User: What is the target, and where does the binder sit?

Expert: The target is peptide methionine sulfoxide reductase MsrA, an enzyme that repairs oxidized methionine. The site spans helical stretches and a loop, mixing hydrophobic side chains with charged ones.

User: The target sequence is: MANLQVATLAGGCFWCIESAFNTVEGVVKALSGYAGGEKNDPTYEEVCSGNTGHAEVVQVTFDADIISYREILEIFFALHDPTQLNRQGNDIGTQYRSEVFYHDEAQKAEALAIIDEIVNEEIWPNPMVTKVTEINNYYEAETYHQDYFKNNPQNQYCSMVVAPKLAKFKKTFASRLRKD

The starting design, a 72-residue minibinder, is: MSEEEEKVRKLMLEILEEAEEEGLEVVVTVTSDDDDGDNIRLTLSIPALGVRFHFRRDKKTKEWRFIIFQLD

Predicted complex (target, then binder):
């Protein structure tokens, strides 16, 4: 019987993070969404304004007997630069911030511990800016955005930004990817 | 061997086997954070993939653990 848990993670454009997690063994699904803002039922266009307080997030449902929450966070921190305040690369705005939305106290403790370890080990040369916040005001993104990279590989952003990241990720984790 | 050290051993073997299959160089860096040499940081880097895997040997327990990996 599966031991399903949920992680909600913000690290820039949700297409990139969604695509990577959907290739990982033990991940049941990864869905693009919005979280942390005050706007109810936001649209993609409203969140892109940068004025809703929402971050773009990926909500990852995973089998904790196959992949741990710590391992989910390891992948998350490998997929983005957690030292870029309110942006990720060329995507500028609070909706592209680095944030872990925890679902319980165990997740909060794990998130704080991995961040502290990254700082103590000087993994990044700049200060960590990742927020650790209780999950709030989560909404799934429009159906159009789910599996966007899979369905739109020729889109310029997908081909120039998402595809290279996903390719590097797949080469790093070849033995741990889904076989289908 | 502890459960954590077995996971570290398995991860290291996977990294080395993948690099060998692809004919890729693995660069090993070892540093110590204290004068006694008991608190060791080990980093496995595969420059062709732009990836680094960071490991720590704990000063008190003498056990290896995986810290995190990076994609450059």
């Amino acid at each position: 019987m599966a031991n399903l848990q949920v992680a909600t993670l913000a690290g820039g454009c949700f297409w990139c993070i969604e695509s990577a997690f959907n290739t990982v063994e033990g991940v049941v699904k990864a869905l693009s969404g919005y979280a942390g803002g005050e706007k109810n039922d936001p649209t993609y266009e409203e969140v892109c304004s940068g004025n809703t307080g929402h971050a773009e997030v990926v909500q990852v449902t995973f089998d904790a007997d196959i992949i741990s929450y710590r391992e989910i966070l390891e992948i998350f921190f490998a997929l983005h630069d957690p030292t870029q305040l309110n942006r990720q690369g060329n995507d500028i705005g609070t909706q592209y911030r680095s944030e872990v939305f925890y679902h319980d106290e165990a997740q909060k403790a794990e998130a704080l511990a991995i961040i502290d370890e990254i700082v103590n080990e000087e993994i990044w040369p700049n200060p960590m800016v990742t927020k650790v916040t209780e999950i709030n005001n989560y909404y799934e993104a429009e159906t159009y955005h789910q599996d966007y990279f899979k369905n739109n590989p020729q889109n310029q952003y997908c081909s120039m930004v998402v595809a290279p990241k996903l390719a590097k990720f797949k080469k790093t984790f070849a033995s741990r990817l889904r076989k289908d | 061997m502890s459960e954590e050290e077995e996971k570290v051993r398995k991860l290291m073997l996977e990294i080395l086997e993948e690099a060998e299959e692809e004919g890729l160089e693995v660069v090993v860096t070892v540093t110590s954070d204290d004068d006694d040499g008991d608190n060791i940081r080990l980093t496995l880097s595969i420059p062709a993939l732009g990836v680094r895997f960071h490991f720590r040997r704990d000063k008190k327990t003498k056990e290896w653990r995986f810290i995190i990996f990076q994609l450059d």

How are swaps judged?

Expert: Each variant is compared with the reference, the best design so far. All structures and outcomes are computed, and none is confirmed by experiment.

User: Does the variant with asparagine in place of the binder's Glu18 bind less well than the starting design?

Expert: No, it is predicted to bind better and becomes the reference. On the first helix, Glu18 grazes the target's Lys171 and Ala174, while asparagine grazes Thr172. Such faint contacts don't explain the gain.

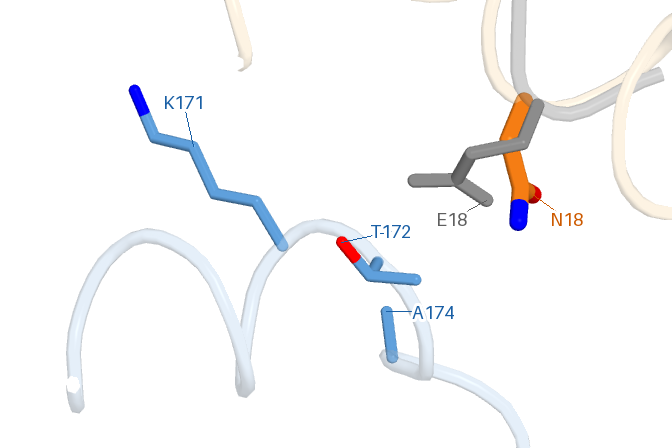
Asparagine (orange) in place of Glu18 (gray), with the target's Lys171, Thr172 and Ala174 (blue). These views use one predicted model apiece and draw its polar contacts as dashes; the text goes by what most predictions agree on, which may be fewer bonds.

User: Evaluate methionine in place of Phe69.

Expert: Predicted affinity decreases. From the fourth strand, the ring rests against the target's Ile75, Ala78, Thr172 and Phe173. Methionine misses Ile75, and the binder's Leu71 loses the target's Phe169. The slimmer chain may fill this hydrophobic patch less well in this reference.

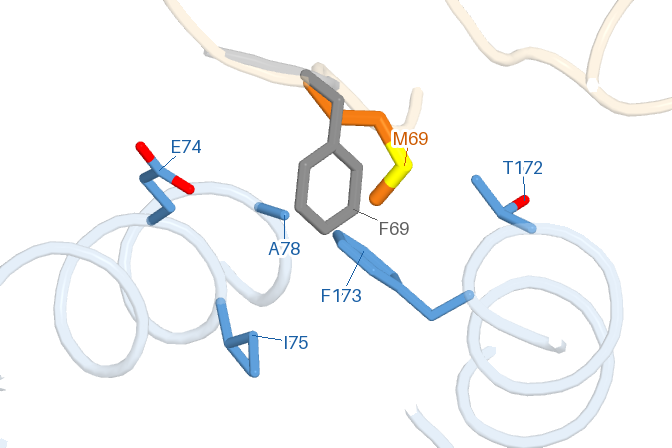
Methionine in place of Phe69, with the target's Ile75, Ala78, Thr172 and Phe173.

User: Does valine in place of Ile68 weaken binding?

Expert: No, modelled binding looks unaffected, so isoleucine stays. This fourth-strand residue keeps the target's Ile118 and Ile123 and trades Phe77 for Ile114. A slightly smaller branched chain seems to serve equally well.

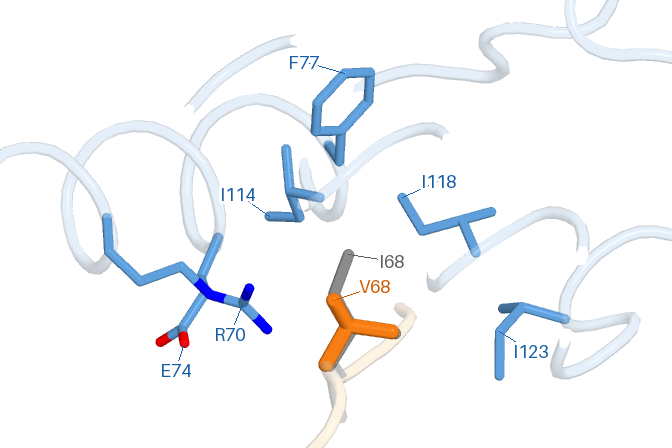
Valine in place of Ile68, with the target's Phe77, Ile114, Ile118 and Ile123.

User: What is the expected outcome of glutamine in place of Arg56?

Expert: Probably diminished binding. Arg56, on the third strand, forms a salt bridge with the target's Glu121, which neutral glutamine merely touches. The binder's Arg41 also shifts its backbone hydrogen bond from Glu121 to the target's Asn120. The missing charge is the likely cost.

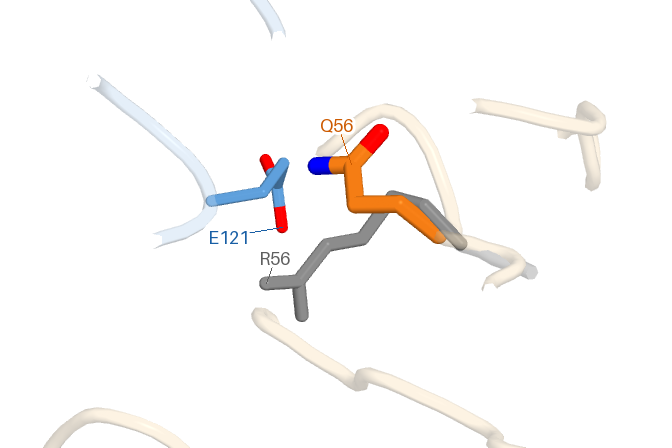
Glutamine in place of Arg56, with the target's Glu121.

User: For tighter binding, is it worth making tyrosine in place of Lys7 together with leucine in place of Arg56?

Expert: No, it is predicted to bind worse. On the first helix, Lys7 hardly reaches the target's Glu71, whereas tyrosine hydrogen-bonds to Glu74 and Arg176. Leucine, however, gives up the Glu121 salt bridge. That loss may outweigh the new bonds, though the swaps can't be separated.

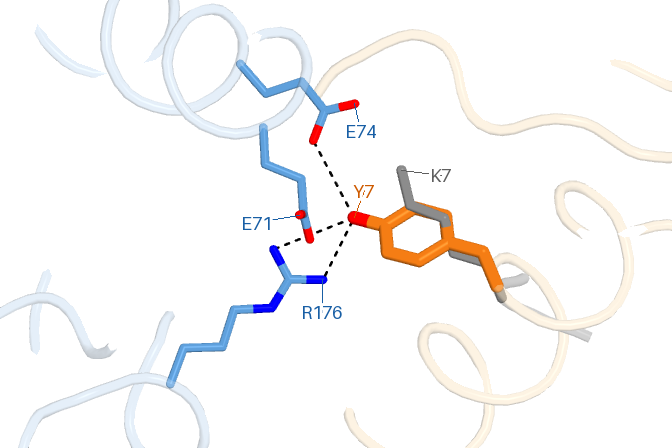
Tyrosine in place of Lys7, with the target's Glu71, Glu74 and Arg176.

User: Does the variant with tyrosine in place of Phe66 bind less well than the reference?

Expert: Yes, less well in the prediction. This fourth-strand ring lies against the target's Glu74, and with a hydroxyl added it only brushes it. The binder's Arg41 also leaves the target's Glu121 for Glu122. The hydroxyl may disturb the strand's seating.

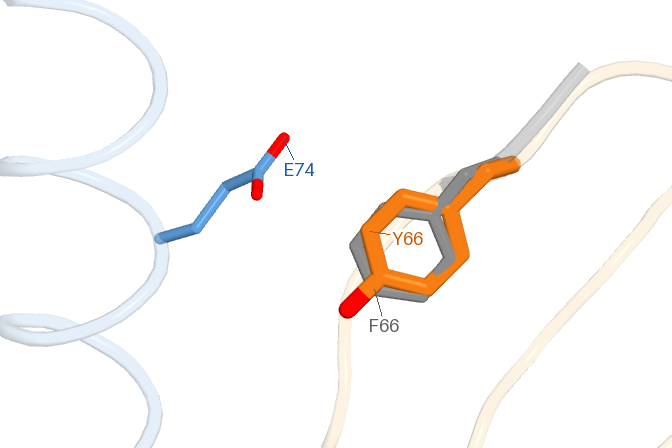
Tyrosine in place of Phe66, with the target's Glu74.

User: Evaluate arginine in place of Ile67.

Expert: Predicted affinity falls sharply. Ile67, on the fourth strand, makes a backbone hydrogen bond to the target's Arg70 and lies against Glu117 and Glu121. With arginine, the binder cannot be placed reliably, so its contacts are unknown. Despite the nearby acids, a compact hydrophobic chain may fit best.

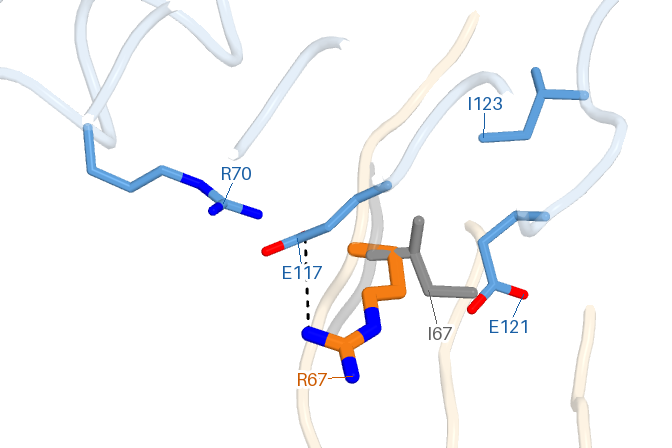
Arginine in place of Ile67, with the target's Arg70, Glu117, Glu121 and Ile123.

User: Does serine in place of Val51 weaken binding?

Expert: No, it strengthens predicted binding, giving a new reference. Both residues touch the target's Thr172 from the third strand. Elsewhere, the binder's Phe69 leaves Thr172, while its Glu14 meets Ser175, Asn18 hydrogen-bonds to the Lys171 backbone, and the Asp72 backbone bonds to Lys168. The smaller chain perhaps lets this target helix settle closer.

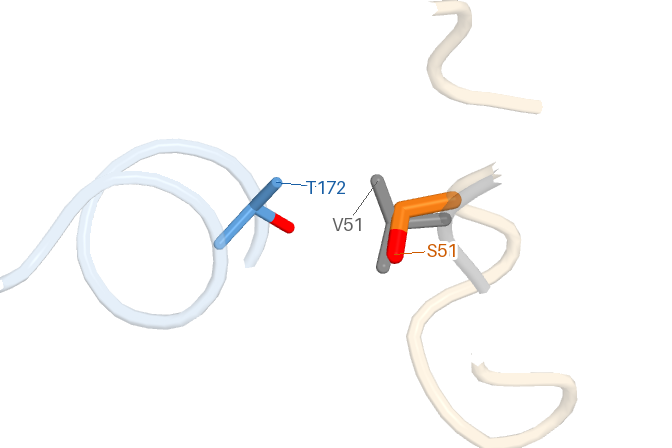
Serine in place of Val51, with the target's Thr172.

User: What is the expected outcome of methionine in place of Phe69 with Ser51 present?

Expert: Probably unchanged binding, so phenylalanine stays. Methionine keeps the target's Ala78 and Phe173 but loses Glu74 and Ile75. A new salt bridge from the binder's Glu22 to the target's Lys171 may compensate. The cost of this swap seems to depend on its surroundings.

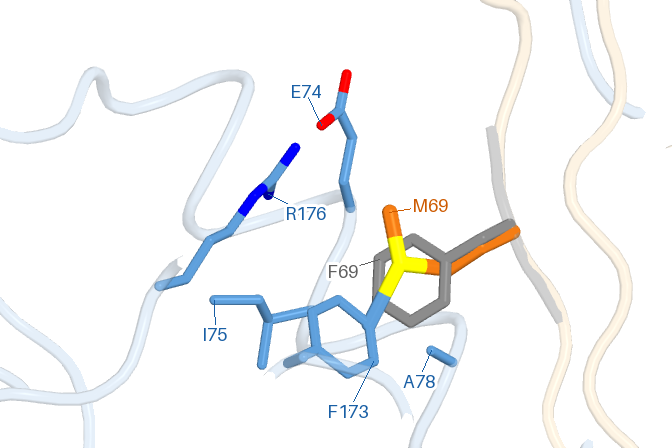
Methionine in place of Phe69, with the target's Glu74, Ile75, Ala78 and Phe173.

User: Is aspartate in place of Leu49, with isoleucine in place of Arg56, worth synthesizing?

Expert: No, it is expected to bind far worse. Loop residue Leu49 leans on the target's Lys171, whereas aspartate moves to Lys168 and bonds to it through the backbone. Isoleucine forfeits the Glu121 salt bridge, and the binder's Asn18, Ser51 and Asp72 lose their contacts. Either swap could be responsible.

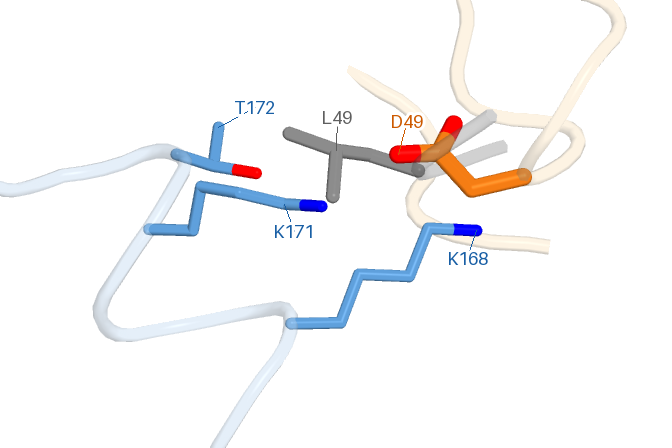
Aspartate in place of Leu49, with the target's Lys168, Lys171 and Thr172.

User: Does the variant with threonine in place of Glu14 and lysine in place of Phe69 bind less well?

Expert: Yes, far less well in the model. Threonine loses the first helix's hydrogen bond to the target's Ser175. Lysine bonds to the Thr172 backbone but abandons Glu74, Ile75 and Ala78, and the binder's Ile67 loses its backbone bond to Arg70. A charge in that hydrophobic patch is plausibly costly, but neither swap is tested alone.

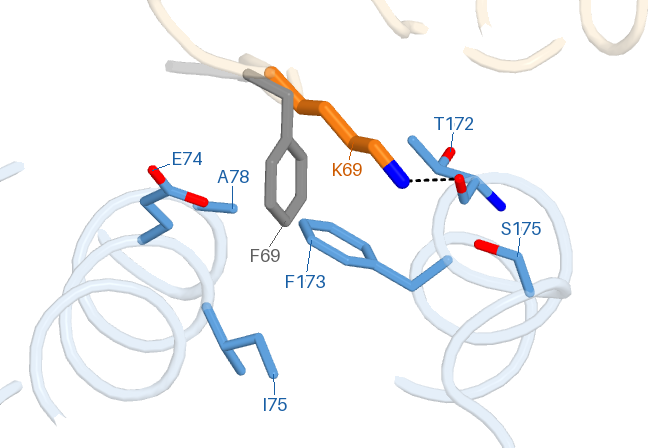
Lysine in place of Phe69, with the target's Ile75, Ala78, Thr172 and Phe173.

User: Evaluate arginine in place of Lys7 together with glutamine in place of Glu22.

Expert: Predicted affinity increases, and both swaps enter the reference. Lys7 has no stable contact, but arginine's broad charged tip forms salt bridges with the target's Glu71 and Glu74, despite the nearby positive Arg70. Along the same helix, Glu22 only skims the target's Lys171, while glutamine's amide hydrogen-bonds to its backbone. Either or both may help.

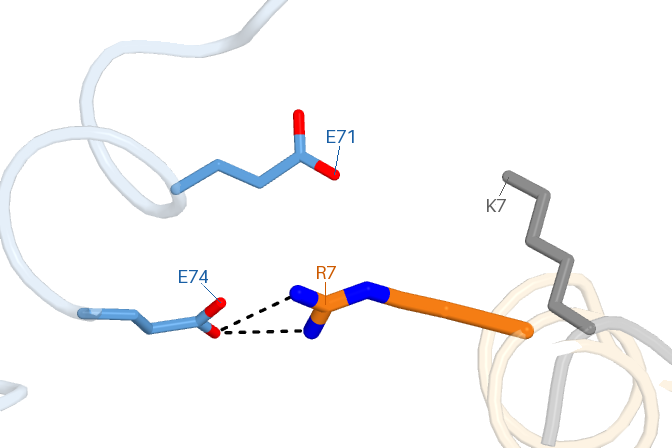
Arginine in place of Lys7, with the target's Glu71 and Glu74.

User: Does lysine in place of Glu6, with glutamine in place of Asp72, weaken binding?

Expert: No, predicted binding looks unaffected, and neither is kept. Position 6, on the first helix, makes no lasting contact either way. At the binder's tail, a faint touch on the target's Lys168 becomes a backbone hydrogen bond, with no evident benefit.

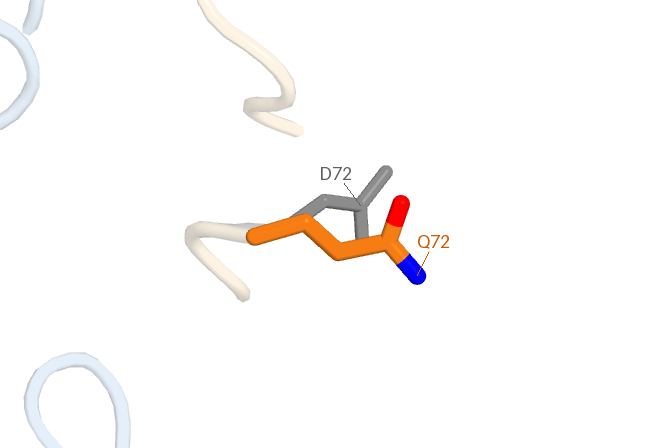
Glutamine in place of Asp72, with no target residue near enough to draw.

User: What is the expected outcome of leucine in place of Arg65?

Expert: Probably weaker binding. Arg65, on the fourth strand, forms salt bridges with the target's Glu117 and Glu121. Leucine holds neither, and the binder's Ile67 slips off Glu117. An uncharged chain seems poorly matched to this acidic patch.

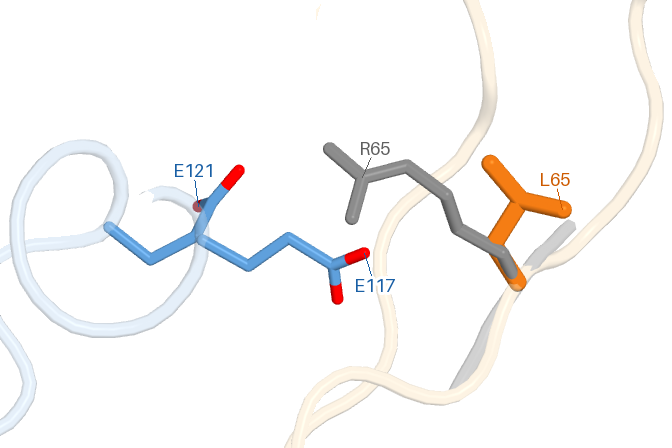
Leucine in place of Arg65, with the target's Glu117 and Glu121.

User: Is tryptophan in place of Leu49, with lysine in place of Ile67, worth making?

Expert: No, it is predicted to bind far worse. Tryptophan still touches the target's Lys171, and lysine gains a salt bridge with Glu117 but loses Ile123. The binder's Asn18 and Gln22 lose their bonds to Lys171, and its Glu14 loses a salt bridge with Arg176. The bulky ring may displace the first helix, and lysine echoes the earlier arginine result, but their shares are unknown.

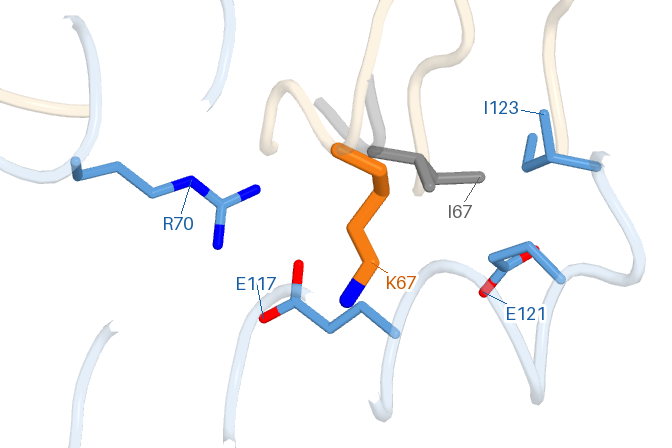
Lysine in place of Ile67, with the target's Arg70, Glu117, Glu121 and Ile123.

User: Does the variant with phenylalanine in place of Ile68 bind less well?

Expert: Yes, modelled binding is much weaker. The ring leaves the target's Phe77 and Ile114 for Glu121 and Trp124, and the binder's Gln70 loses its hydrogen bond to the Ile123 backbone. Since valine is tolerated, the pocket probably lacks room for a ring.

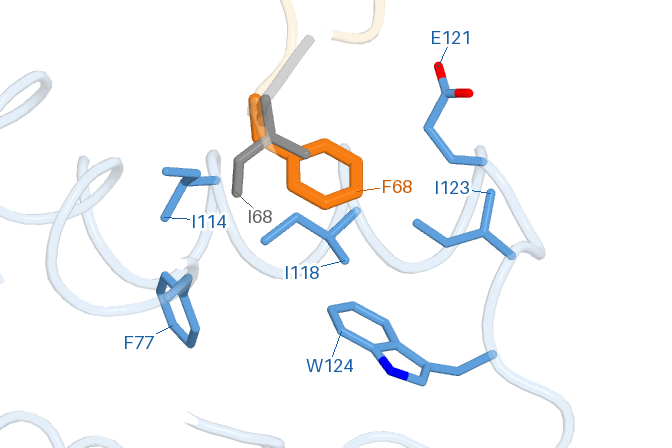
Phenylalanine in place of Ile68, with the target's Phe77, Ile114, Ile118, Ile123 and Trp124.

User: Evaluate lysine in place of Arg65.

Expert: There is no discernible effect on predicted affinity, and arginine stays. Lysine loses both salt bridges and only grazes the target's Glu117. Since leucine fares worse, positive charge near these acids may matter more than exact pairing.

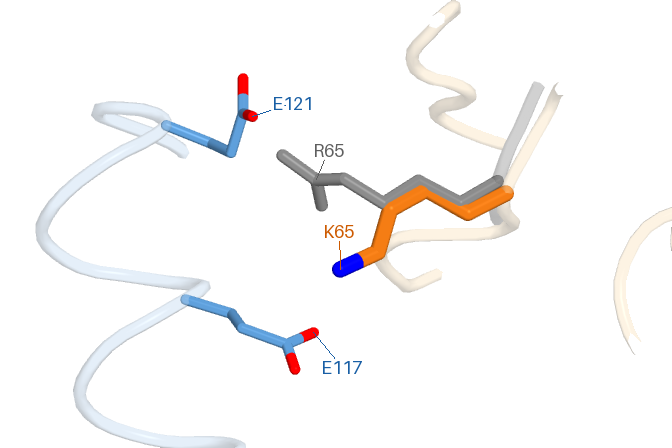
Lysine in place of Arg65, with the target's Glu117 and Glu121.

User: Does aspartate in place of Arg41 weaken binding?

Expert: Yes, in the prediction it does, so the reference stands. From the second strand, Arg41 holds the target's Glu121 by a salt bridge and a hydrogen bond to its backbone. Aspartate loses both and sets a negative charge beside it, probably turning attraction into repulsion.

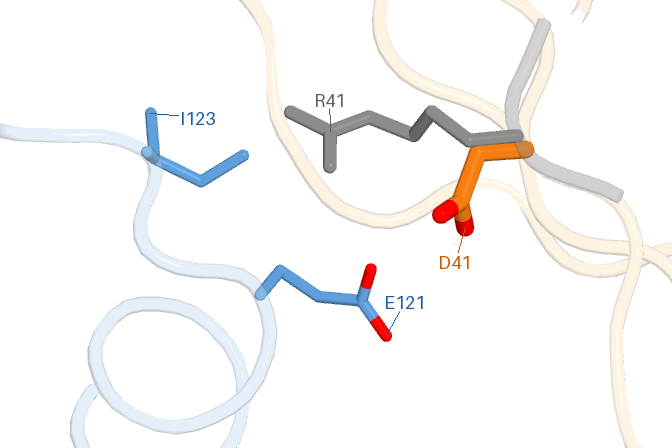
Aspartate in place of Arg41, with the target's Glu121 and Ile123.

User: Which design is best overall?

Expert: The one carrying Arg7, Asn18, Gln22 and Ser51, which has a confidently modelled interface and is predicted to bind far better than the start.

Its sequence is: MSEEEERVRKLMLEILENAEEQGLEVVVTVTSDDDDGDNIRLTLSIPALGSRFHFRRDKKTKEWRFIIFQLD

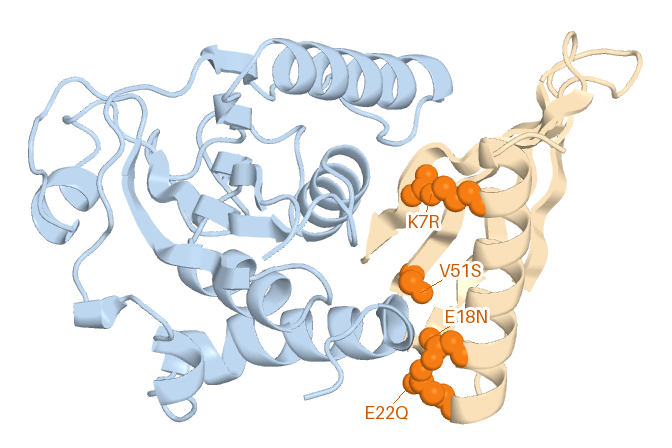
The final complex, with the target pale blue, the binder pale orange and the changed side chains as orange spheres.

User: What does this target want from a binder?

Expert: The predictions favor a largely hydrophobic fourth strand: phenylalanine at 66, isoleucine at 67, isoleucine or valine at 68, and phenylalanine at 69, where methionine is tolerated only in some settings. They also favor positive charge at binder positions 41, 56 and 65, facing the target's Glu117 and Glu121.

Around the target's Lys171 and Thr172, they prefer a small serine at 51 and asparagine at 18. Arginine at 7 and glutamine at 22 are supported as a pair.

They argue against removing those positive charges, adding a hydroxyl at 66, or placing a long charged chain at 67 or a ring at 68. Lysine at 69, replacing Glu14 and replacing Leu49 look risky too, though that evidence comes only from paired swaps.